Nanobody mutations against an XRE family transcriptional regulator

The target is an XRE family transcriptional regulator from Alphaproteobacteria.

Target sequence: MAKLAVTASGGNVFADLGLADAEGQHVKAGLVSKLAEVIADRGLSQTAAAKLTGISQPDLSKVLRGRFRDFSEARLMRALAALDSEVEITVRHDGREIGDPIRVRASA

Starting nanobody, numbered sequentially along the chain: QVQLQESGGGLVQPGGSLRLSCAASGTTFGLYFMGWYRQAPGKERELVASIFFDGRTKYAESVEGRFTISRDNVKNTLYLQMNSLKPEDTAMYYCRDIVTFSWGQGTQVTVSS

Folding the sequences together gives this model.
Amino acid sequence: MAKLAVTASGGNVFADLGLADAEGQHVKAGLVSKLAEVIADRGLSQTAAAKLTGISQPDLSKVLRGRFRDFSEARLMRALAALDSEVEITVRHDGREIGDPIRVRASA
Amino acid sequence: QVQLQESGGGLVQPGGSLRLSCAASGTTFGLYFMGWYRQAPGKERELVASIFFDGRTKYAESVEGRFTISRDNVKNTLYLQMNSLKPEDTAMYYCRDIVTFSWGQGTQVTVSS
Repeated sequence: MAKLAVTASGGNVFADLGLADAEGQHVKAGLVSKLAEVIADRGLSQTAAAKLTGISQPDLSKVLRGRFRDFSEARLMRALAALDSEVEITVRHDGREIGDPIRVRASA
Repeated sequence: QVQLQESGGGLVQPGGSLRLSCAASGTTFGLYFMGWYRQAPGKERELVASIFFDGRTKYAESVEGRFTISRDNVKNTLYLQMNSLKPEDTAMYYCRDIVTFSWGQGTQVTVSS
């Protein structure tokens, strides 16, 4: 079975806490968790994180608190890329990678 | 709206131990990423330890094996147990709620003989 491989911390903690509708949102929740981790690793201020990601400060606050239904996976992946993270999508079938990894870039 | 207050800093001899505490109000720690940062004179603030929503922890190489971050969700308190302290650990230590971008005021740790 093919799976989209996105590196994320733990499971969907946002659904467990009732902060957002996380059903069907598992990939987004993982991406948001990684976004928070990169912000922590780099010690970014809210202003700096907003400037680098292109996500407004209010929207960034909402996303990090579990309010991300209106955000696309693509937008979250681009935000990670904009913070100098490497985001790659790998699809595997029967334990084998199908083709080269798809690399997500910060901008079009 | 989250307020963070660190305590437990002080003067300690090399090889000694300290336990830092960070009391939070206006939030629950179980919902957010938390971290301890430090800033030595003349240096940039650096992440020392972090604890994730699910309890997973991550440490800077310089402190791994000596420091332990932990959280008490009932008391809304974050801890940093610092063992085998070295003069290089001398810094102002800050607690941070990473999700809300909130910082505490800091607590000084000084390691000298």

All structures here are predictions, and every verdict on binding is calculated from their interfaces rather than measured.

1. The first candidate has leucine in place of Phe52, a CDR2 residue that packs against the target's Glu37. The calculation disfavors it, so the starting design remains the baseline. The pose shifts, Leu52 meets target Ser33 instead, and the binder's Arg56 loses its salt bridge to Glu37. The flat ring may help hold CDR2 in register with this helix.

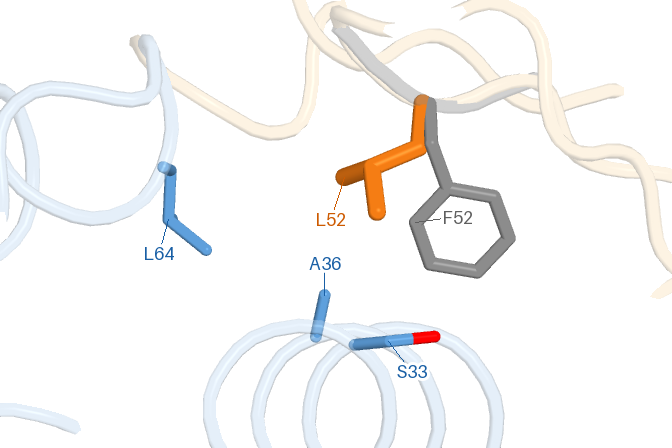
Leucine in place of Phe52 near target Ser33, Ala36 and Leu64, with the old binder overlaid on the new pose (old side chain gray, new orange, target blue). Only one of the repeated predictions is pictured each time, with dashes for its possible hydrogen bonds; the text counts only contacts that most of the models share.

2. This candidate combines asparagine in place of Leu31, phenylalanine in place of Tyr32, tryptophan in place of Phe52 and glycine in place of Phe101. Leu31 has no steady contact, Tyr32 grazes target Arg65, and Phe52 meets Glu37. Phe101, in CDR3, sits among the target's Ile39, Ser45, Gln46, Ala49, Leu60 and Leu64. The set is computed to be highly unfavorable and is dropped. No reliable complex emerges. Emptying that largely hydrophobic pocket is a plausible cause, though no mutation is isolated.

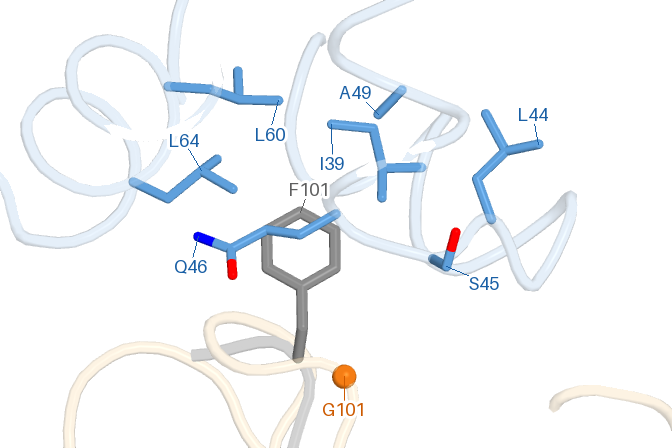
Glycine in place of Phe101, with target Ile39, Gln46, Leu60 and Leu64.

3. Next come histidine in place of Leu31, glutamate in place of Asp54, methionine in place of Ile98 and tryptophan in place of Phe101. Leu31 and Asp54 lack steady contacts, Ile98 rests on target Ala40, and Phe101 fills its pocket. The combination is expected to reduce affinity sharply, and the baseline stands. The model finds no dependable pose. Tryptophan may be too large for the pocket, but the other mutations could also be responsible.

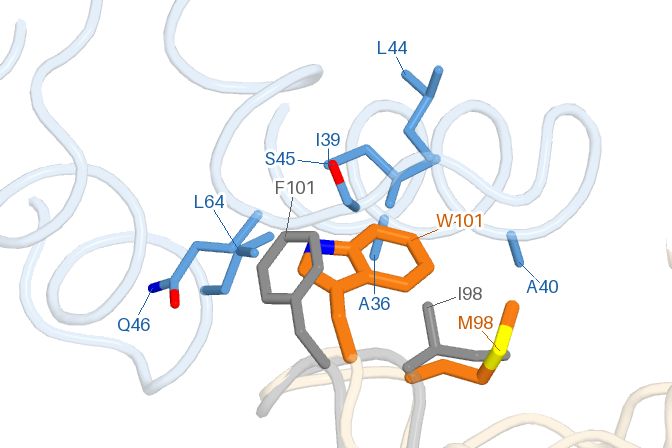
Tryptophan in place of Phe101 and methionine in place of Ile98, with target Ile39, Ala40 and Leu64.

4. This candidate carries aspartate in place of both Thr28 and Tyr32, tryptophan in place of Phe53 and serine in place of Val99. Thr28 has no steady partner, Tyr32 brushes target Arg65, Phe53 lies on Val13 and Phe14, and Val99 packs against Arg65. The calculation favors the set, which becomes the baseline. In a shifted pose, Asp32 forms a salt bridge with Arg65, Trp53 covers the target's Val32, Ala36, Leu64, Arg65 and Gly66, and Ser99 meets Leu64 and Arg65. Asp28 stays uninvolved. Charge pairing and broader aromatic packing probably help, although the credit cannot be divided.

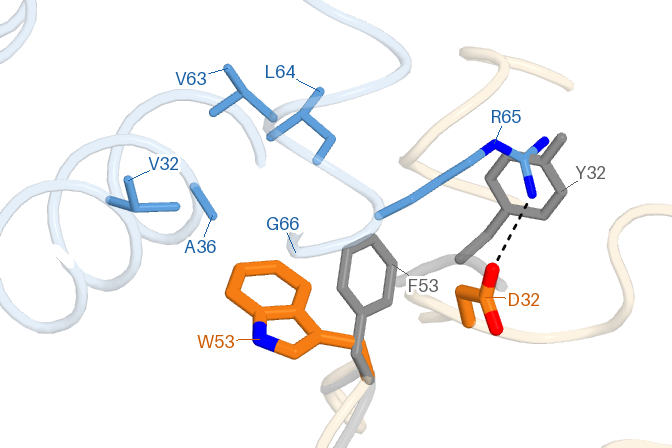
Tryptophan in place of Phe53 and aspartate in place of Tyr32, with target Val32, Ala36, Leu64 and Arg65.

5. Here the mutations are glycine in place of Phe33, histidine in place of Phe52, glutamine in place of Thr100 and threonine in place of Phe101. Phe33, in CDR1, packs on target Ala36 and Leu64, Phe52 meets Glu37, Thr100 skims Arg65, and Phe101 occupies its pocket. The result is strongly disfavored by the calculation and discarded. Its binding mode is unresolved, plausibly because so much hydrophobic surface disappears at once.

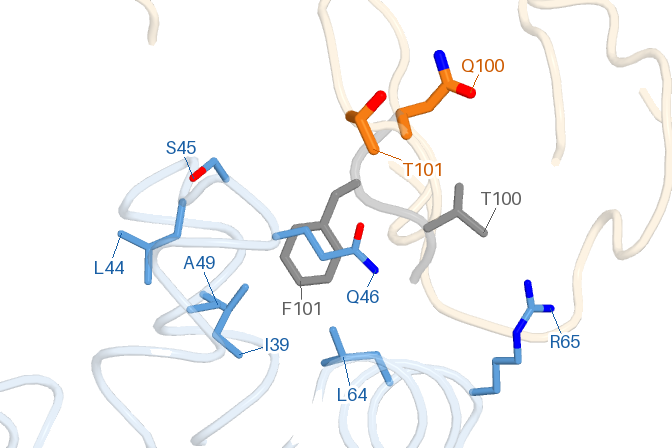
Threonine in place of Phe101 and glutamine in place of Thr100, with target Ile39, Leu64 and Arg65.

6. Asparagine goes in place of Arg56, which hydrogen-bonds to target Ser33 and forms a salt bridge with Glu37. This is expected to reduce affinity, so arginine stays. Asn56 makes no steady contact, and the binder's Phe52 also leaves Glu37. A short, neutral side chain seems to lack both the reach and the charge for this spot.

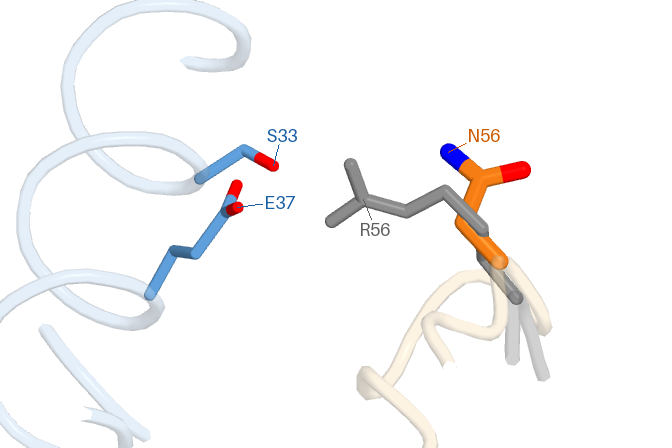
Asparagine in place of Arg56, with target Ser33 and Glu37.

7. The candidate has tryptophan in place of Phe33, whose ring lies against the target's Ala36 and Leu64. The mutation is computed to be very unfavorable and is set aside. No convincing pose is found, which suggests that a larger ring cannot fit between the binder and these helices.

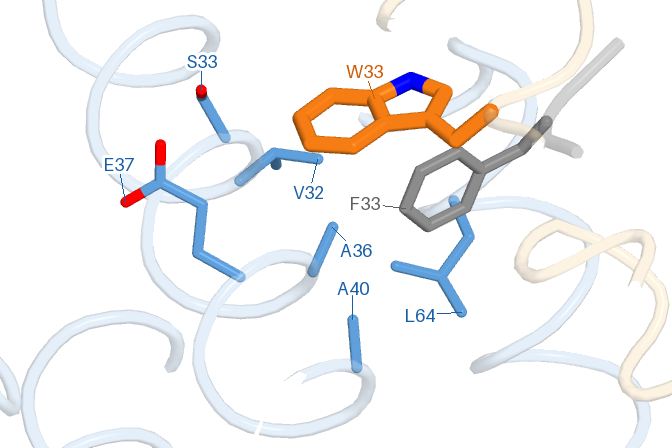
Tryptophan in place of Phe33, with target Ala36, Ala40 and Leu64.

8. Serine goes in place of Phe101, which contacts the target's Ile39, Leu44, Ser45, Gln46, Ala49, Leu60 and Leu64. A large reduction in affinity is expected, and the baseline keeps phenylalanine. This mutation alone leaves the model unable to place the binder reliably. Phe101 appears to be an anchor that a small polar residue cannot replace.

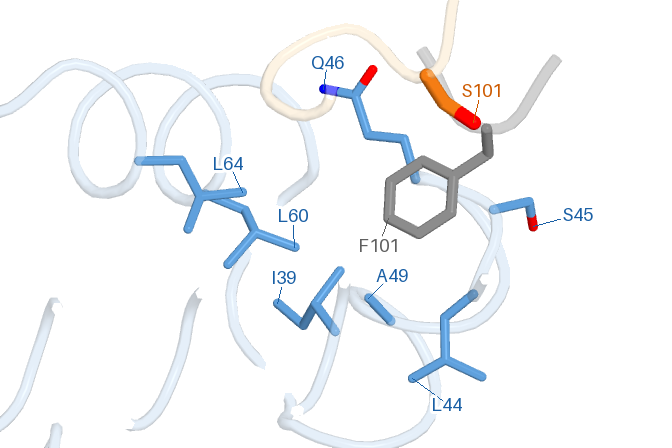
Serine in place of Phe101, with target Ile39, Leu44, Leu60 and Leu64.

9. This candidate has threonine in place of Ser99, a CDR3 residue against target Leu64 and Arg65. The calculation strongly disfavors it, and serine is retained. Thr99 keeps both partners, but the binder's Phe33 loses Leu64, and Trp53 loses Val32 and Ala36. The added methyl group may prop the surfaces apart. The original valine is similarly branched, so it may have fitted poorly too.

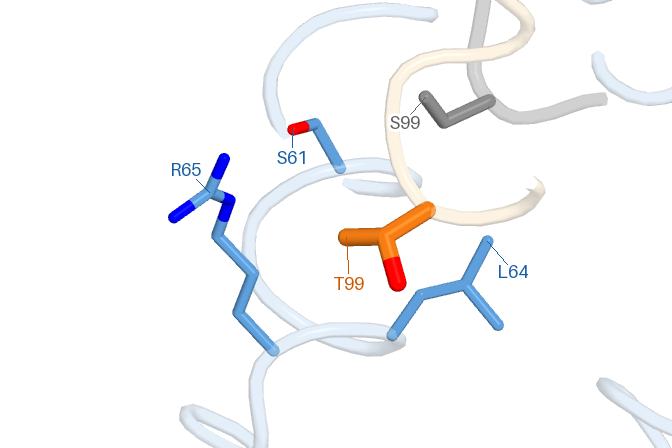
Threonine in place of Ser99, with target Ser61, Leu64 and Arg65.

10. One position along, serine goes in place of Thr100, which only brushes target Arg65. The mutation is computed to be favorable and joins the baseline. Ser100 has no steady contact itself, but neighboring Ser99 gains a hydrogen bond to the backbone of target Leu64. Removing the branch may let CDR3 settle more closely.

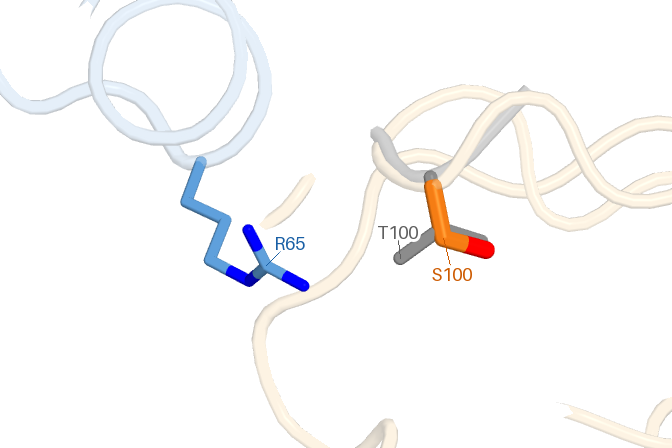
Serine in place of Thr100, with target Arg65.

11. Tyrosine goes in place of Trp53, which spans the target's Val32, Ser33, Ala36, Leu64, Arg65 and Gly66. Affinity is expected to fall considerably, so the baseline is unchanged. Tyr53 holds only Arg65 and Gly66, and the binder's Ser99 trades its hydrogen bond to Leu64 for one to Ser61. The smaller ring apparently cannot bridge the two helices.

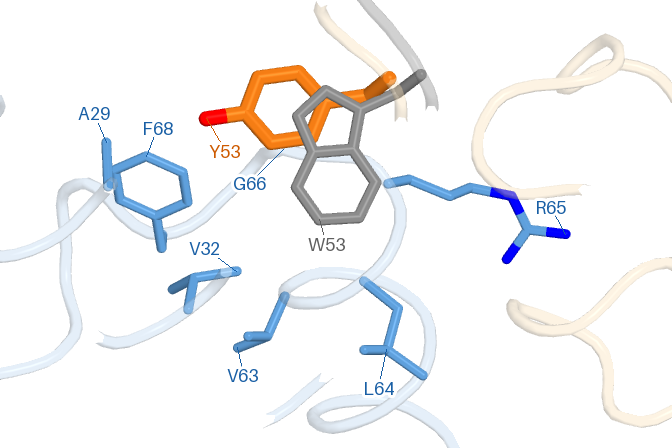
Tyrosine in place of Trp53, with target Val32, Leu64, Arg65 and Gly66.

12. The next candidate has phenylalanine in place of Asp54, a CDR2 residue with no steady target contact. It is disfavored by the calculation and left behind. Phe54 reaches the target's Phe14, but the pose shifts and Trp53 loses Arg65, even as the binder's Arg56 regains a salt bridge with Glu37. The new aromatic contact may draw the loop away from a better fit.

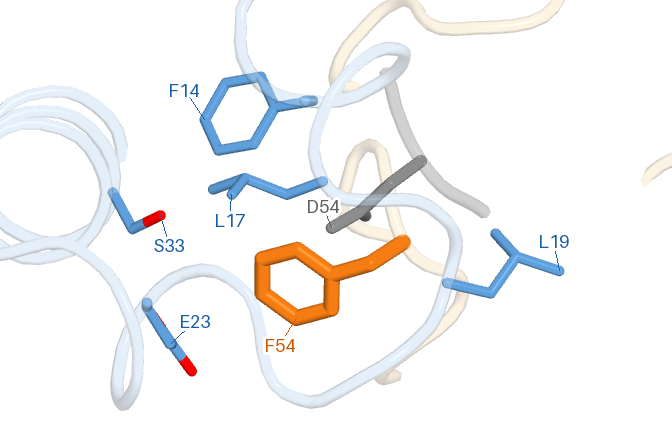
Phenylalanine in place of Asp54, with target Phe14, Leu17 and Leu19.

13. This set has lysine in place of both Leu31 and Ile98, tyrosine in place of Asp54 and tryptophan in place of Arg56. Leu31 grazes target Arg65, Asp54 has no steady partner, Arg56 hydrogen-bonds to Ser33, and Ile98 rests on Ala40. Together they are computed to be highly unfavorable, and none is kept. The predicted pose is unreliable. Burying a charge against Ala40 and losing the arginine are both possible causes.

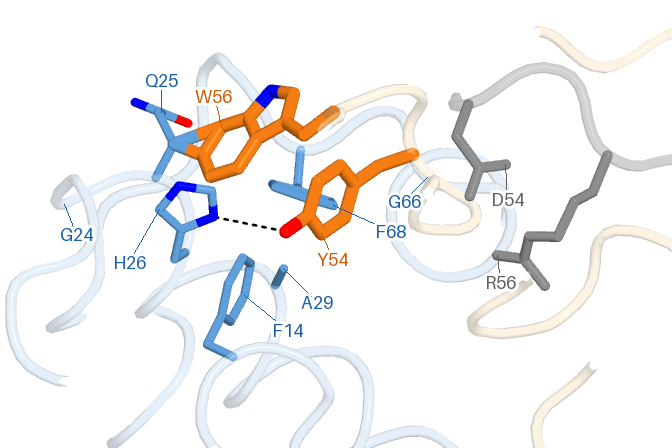
Tyrosine in place of Asp54 and tryptophan in place of Arg56, with target Phe14, Gln25 and Phe68.

14. Leucine goes in place of Ile98, the CDR3 residue on target Ala40. The calculation heavily disfavors the swap, so isoleucine remains. Leu98 still touches Ala40, but the binder's Phe33 loses Leu64, Leu47 loses Asp41, and Trp53 loses Ser33. Since the two side chains are equal in size, the branch position probably matters for the surrounding packing.

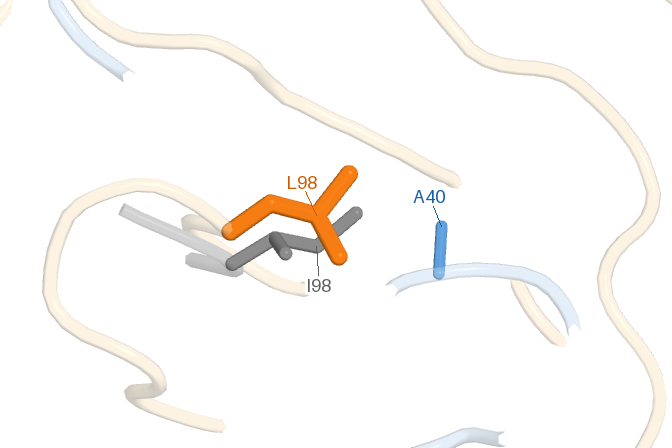
Leucine in place of Ile98, with target Ala40.

15. Serine in place of Phe101 returns, now on the baseline containing Ser100, where the ring still sits among target Ile39, Leu44, Ala49 and Leu64. It is again expected to reduce affinity greatly and is dropped. The model gives no trustworthy pose, so the altered neighbor does not seem to compensate for an empty pocket.

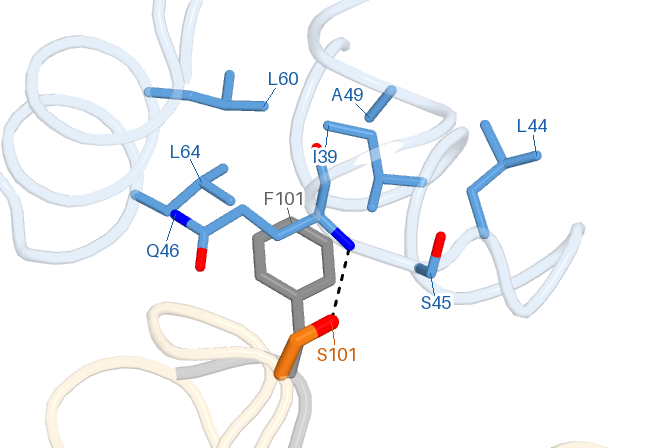
Serine in place of Phe101, with target Ile39, Leu44, Ala49 and Leu64.

16. This candidate has serine in place of Leu31, a CDR1 residue that lightly touches target Arg65. The mutation is expected to enhance affinity and enters the baseline. Ser31 touches Arg65 just as lightly, so the contacts do not explain the gain. A small polar residue may simply suit this edge of the interface.

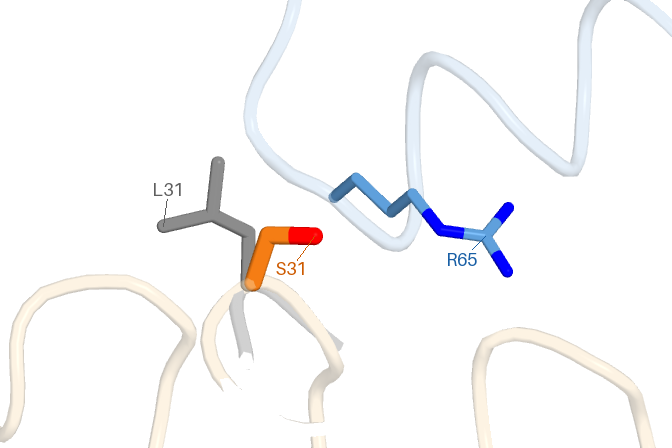
Serine in place of Leu31, with target Arg65.

17. Tyrosine in place of Trp53 is tried with Ser31 present, where tryptophan still covers target Val32, Ser33, Ala36, Leu64, Arg65 and Gly66. The mutation is computed to be unfavorable, and tryptophan stays. Tyr53 again keeps only Arg65 and Gly66, while the binder's Phe33 loses Glu37 and Leu64, and Ile98 loses Ala40. The broader ring probably steadies the nearby packing too.

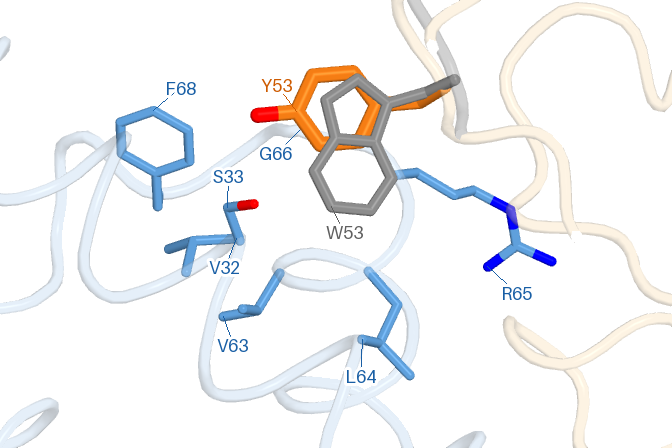
Tyrosine in place of Trp53, with target Val32, Ser33, Leu64 and Arg65.

The best design is candidate 16, carrying Asp28, Ser31, Asp32, Trp53, Ser99 and Ser100. The calculation strongly favors it over the start and models its interface with confidence.

Final sequence: QVQLQESGGGLVQPGGSLRLSCAASGTDFGSDFMGWYRQAPGKERELVASIFWDGRTKYAESVEGRFTISRDNVKNTLYLQMNSLKPEDTAMYYCRDISSFSWGQGTQVTVSS

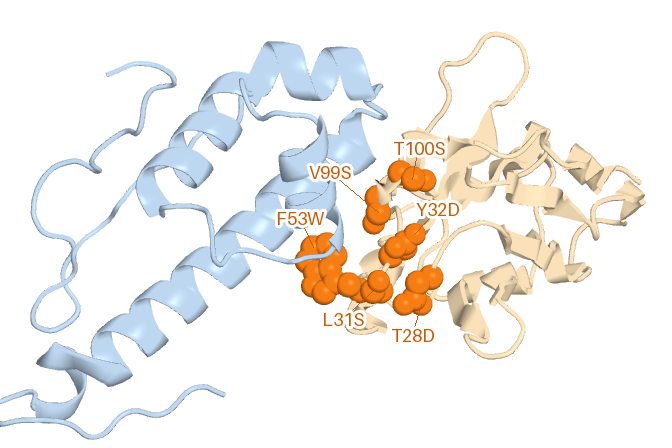
The final complex, with the target pale blue, the binder pale orange and side chains that differ from the start as orange spheres.

Against this target, the predictions favor a closely fitted hydrophobic core. The binder's Phe101 fills the pocket around target Ile39, Leu44, Ala49, Leu60 and Leu64. Trp53 stretches from the target's Val32 and Ala36 to Leu64 and Gly66, Phe33 covers Ala36, Ala40 and Leu64, and Ile98 rests on Ala40.

Around that core, the favored design pairs its Asp32 with target Arg65 and presents Phe52 and Lys58 to Glu37, while its Arg56 hydrogen-bonds to Ser33. The binder's Tyr37, Arg96 and Ser99 hydrogen-bond to the target backbone at Ala40, Leu44 and Leu64, respectively, although the first two were never varied. Serine is preferred at binder positions 31, 99 and 100.

The predictions argue against shrinking the binder's aromatics at 52, 53 or 101, enlarging the one at 33, adding one at 54, or putting a short neutral residue at 56. Even leucine at 98 and threonine at 99 carry large computed penalties, so exact shape appears to matter as much as chemical class.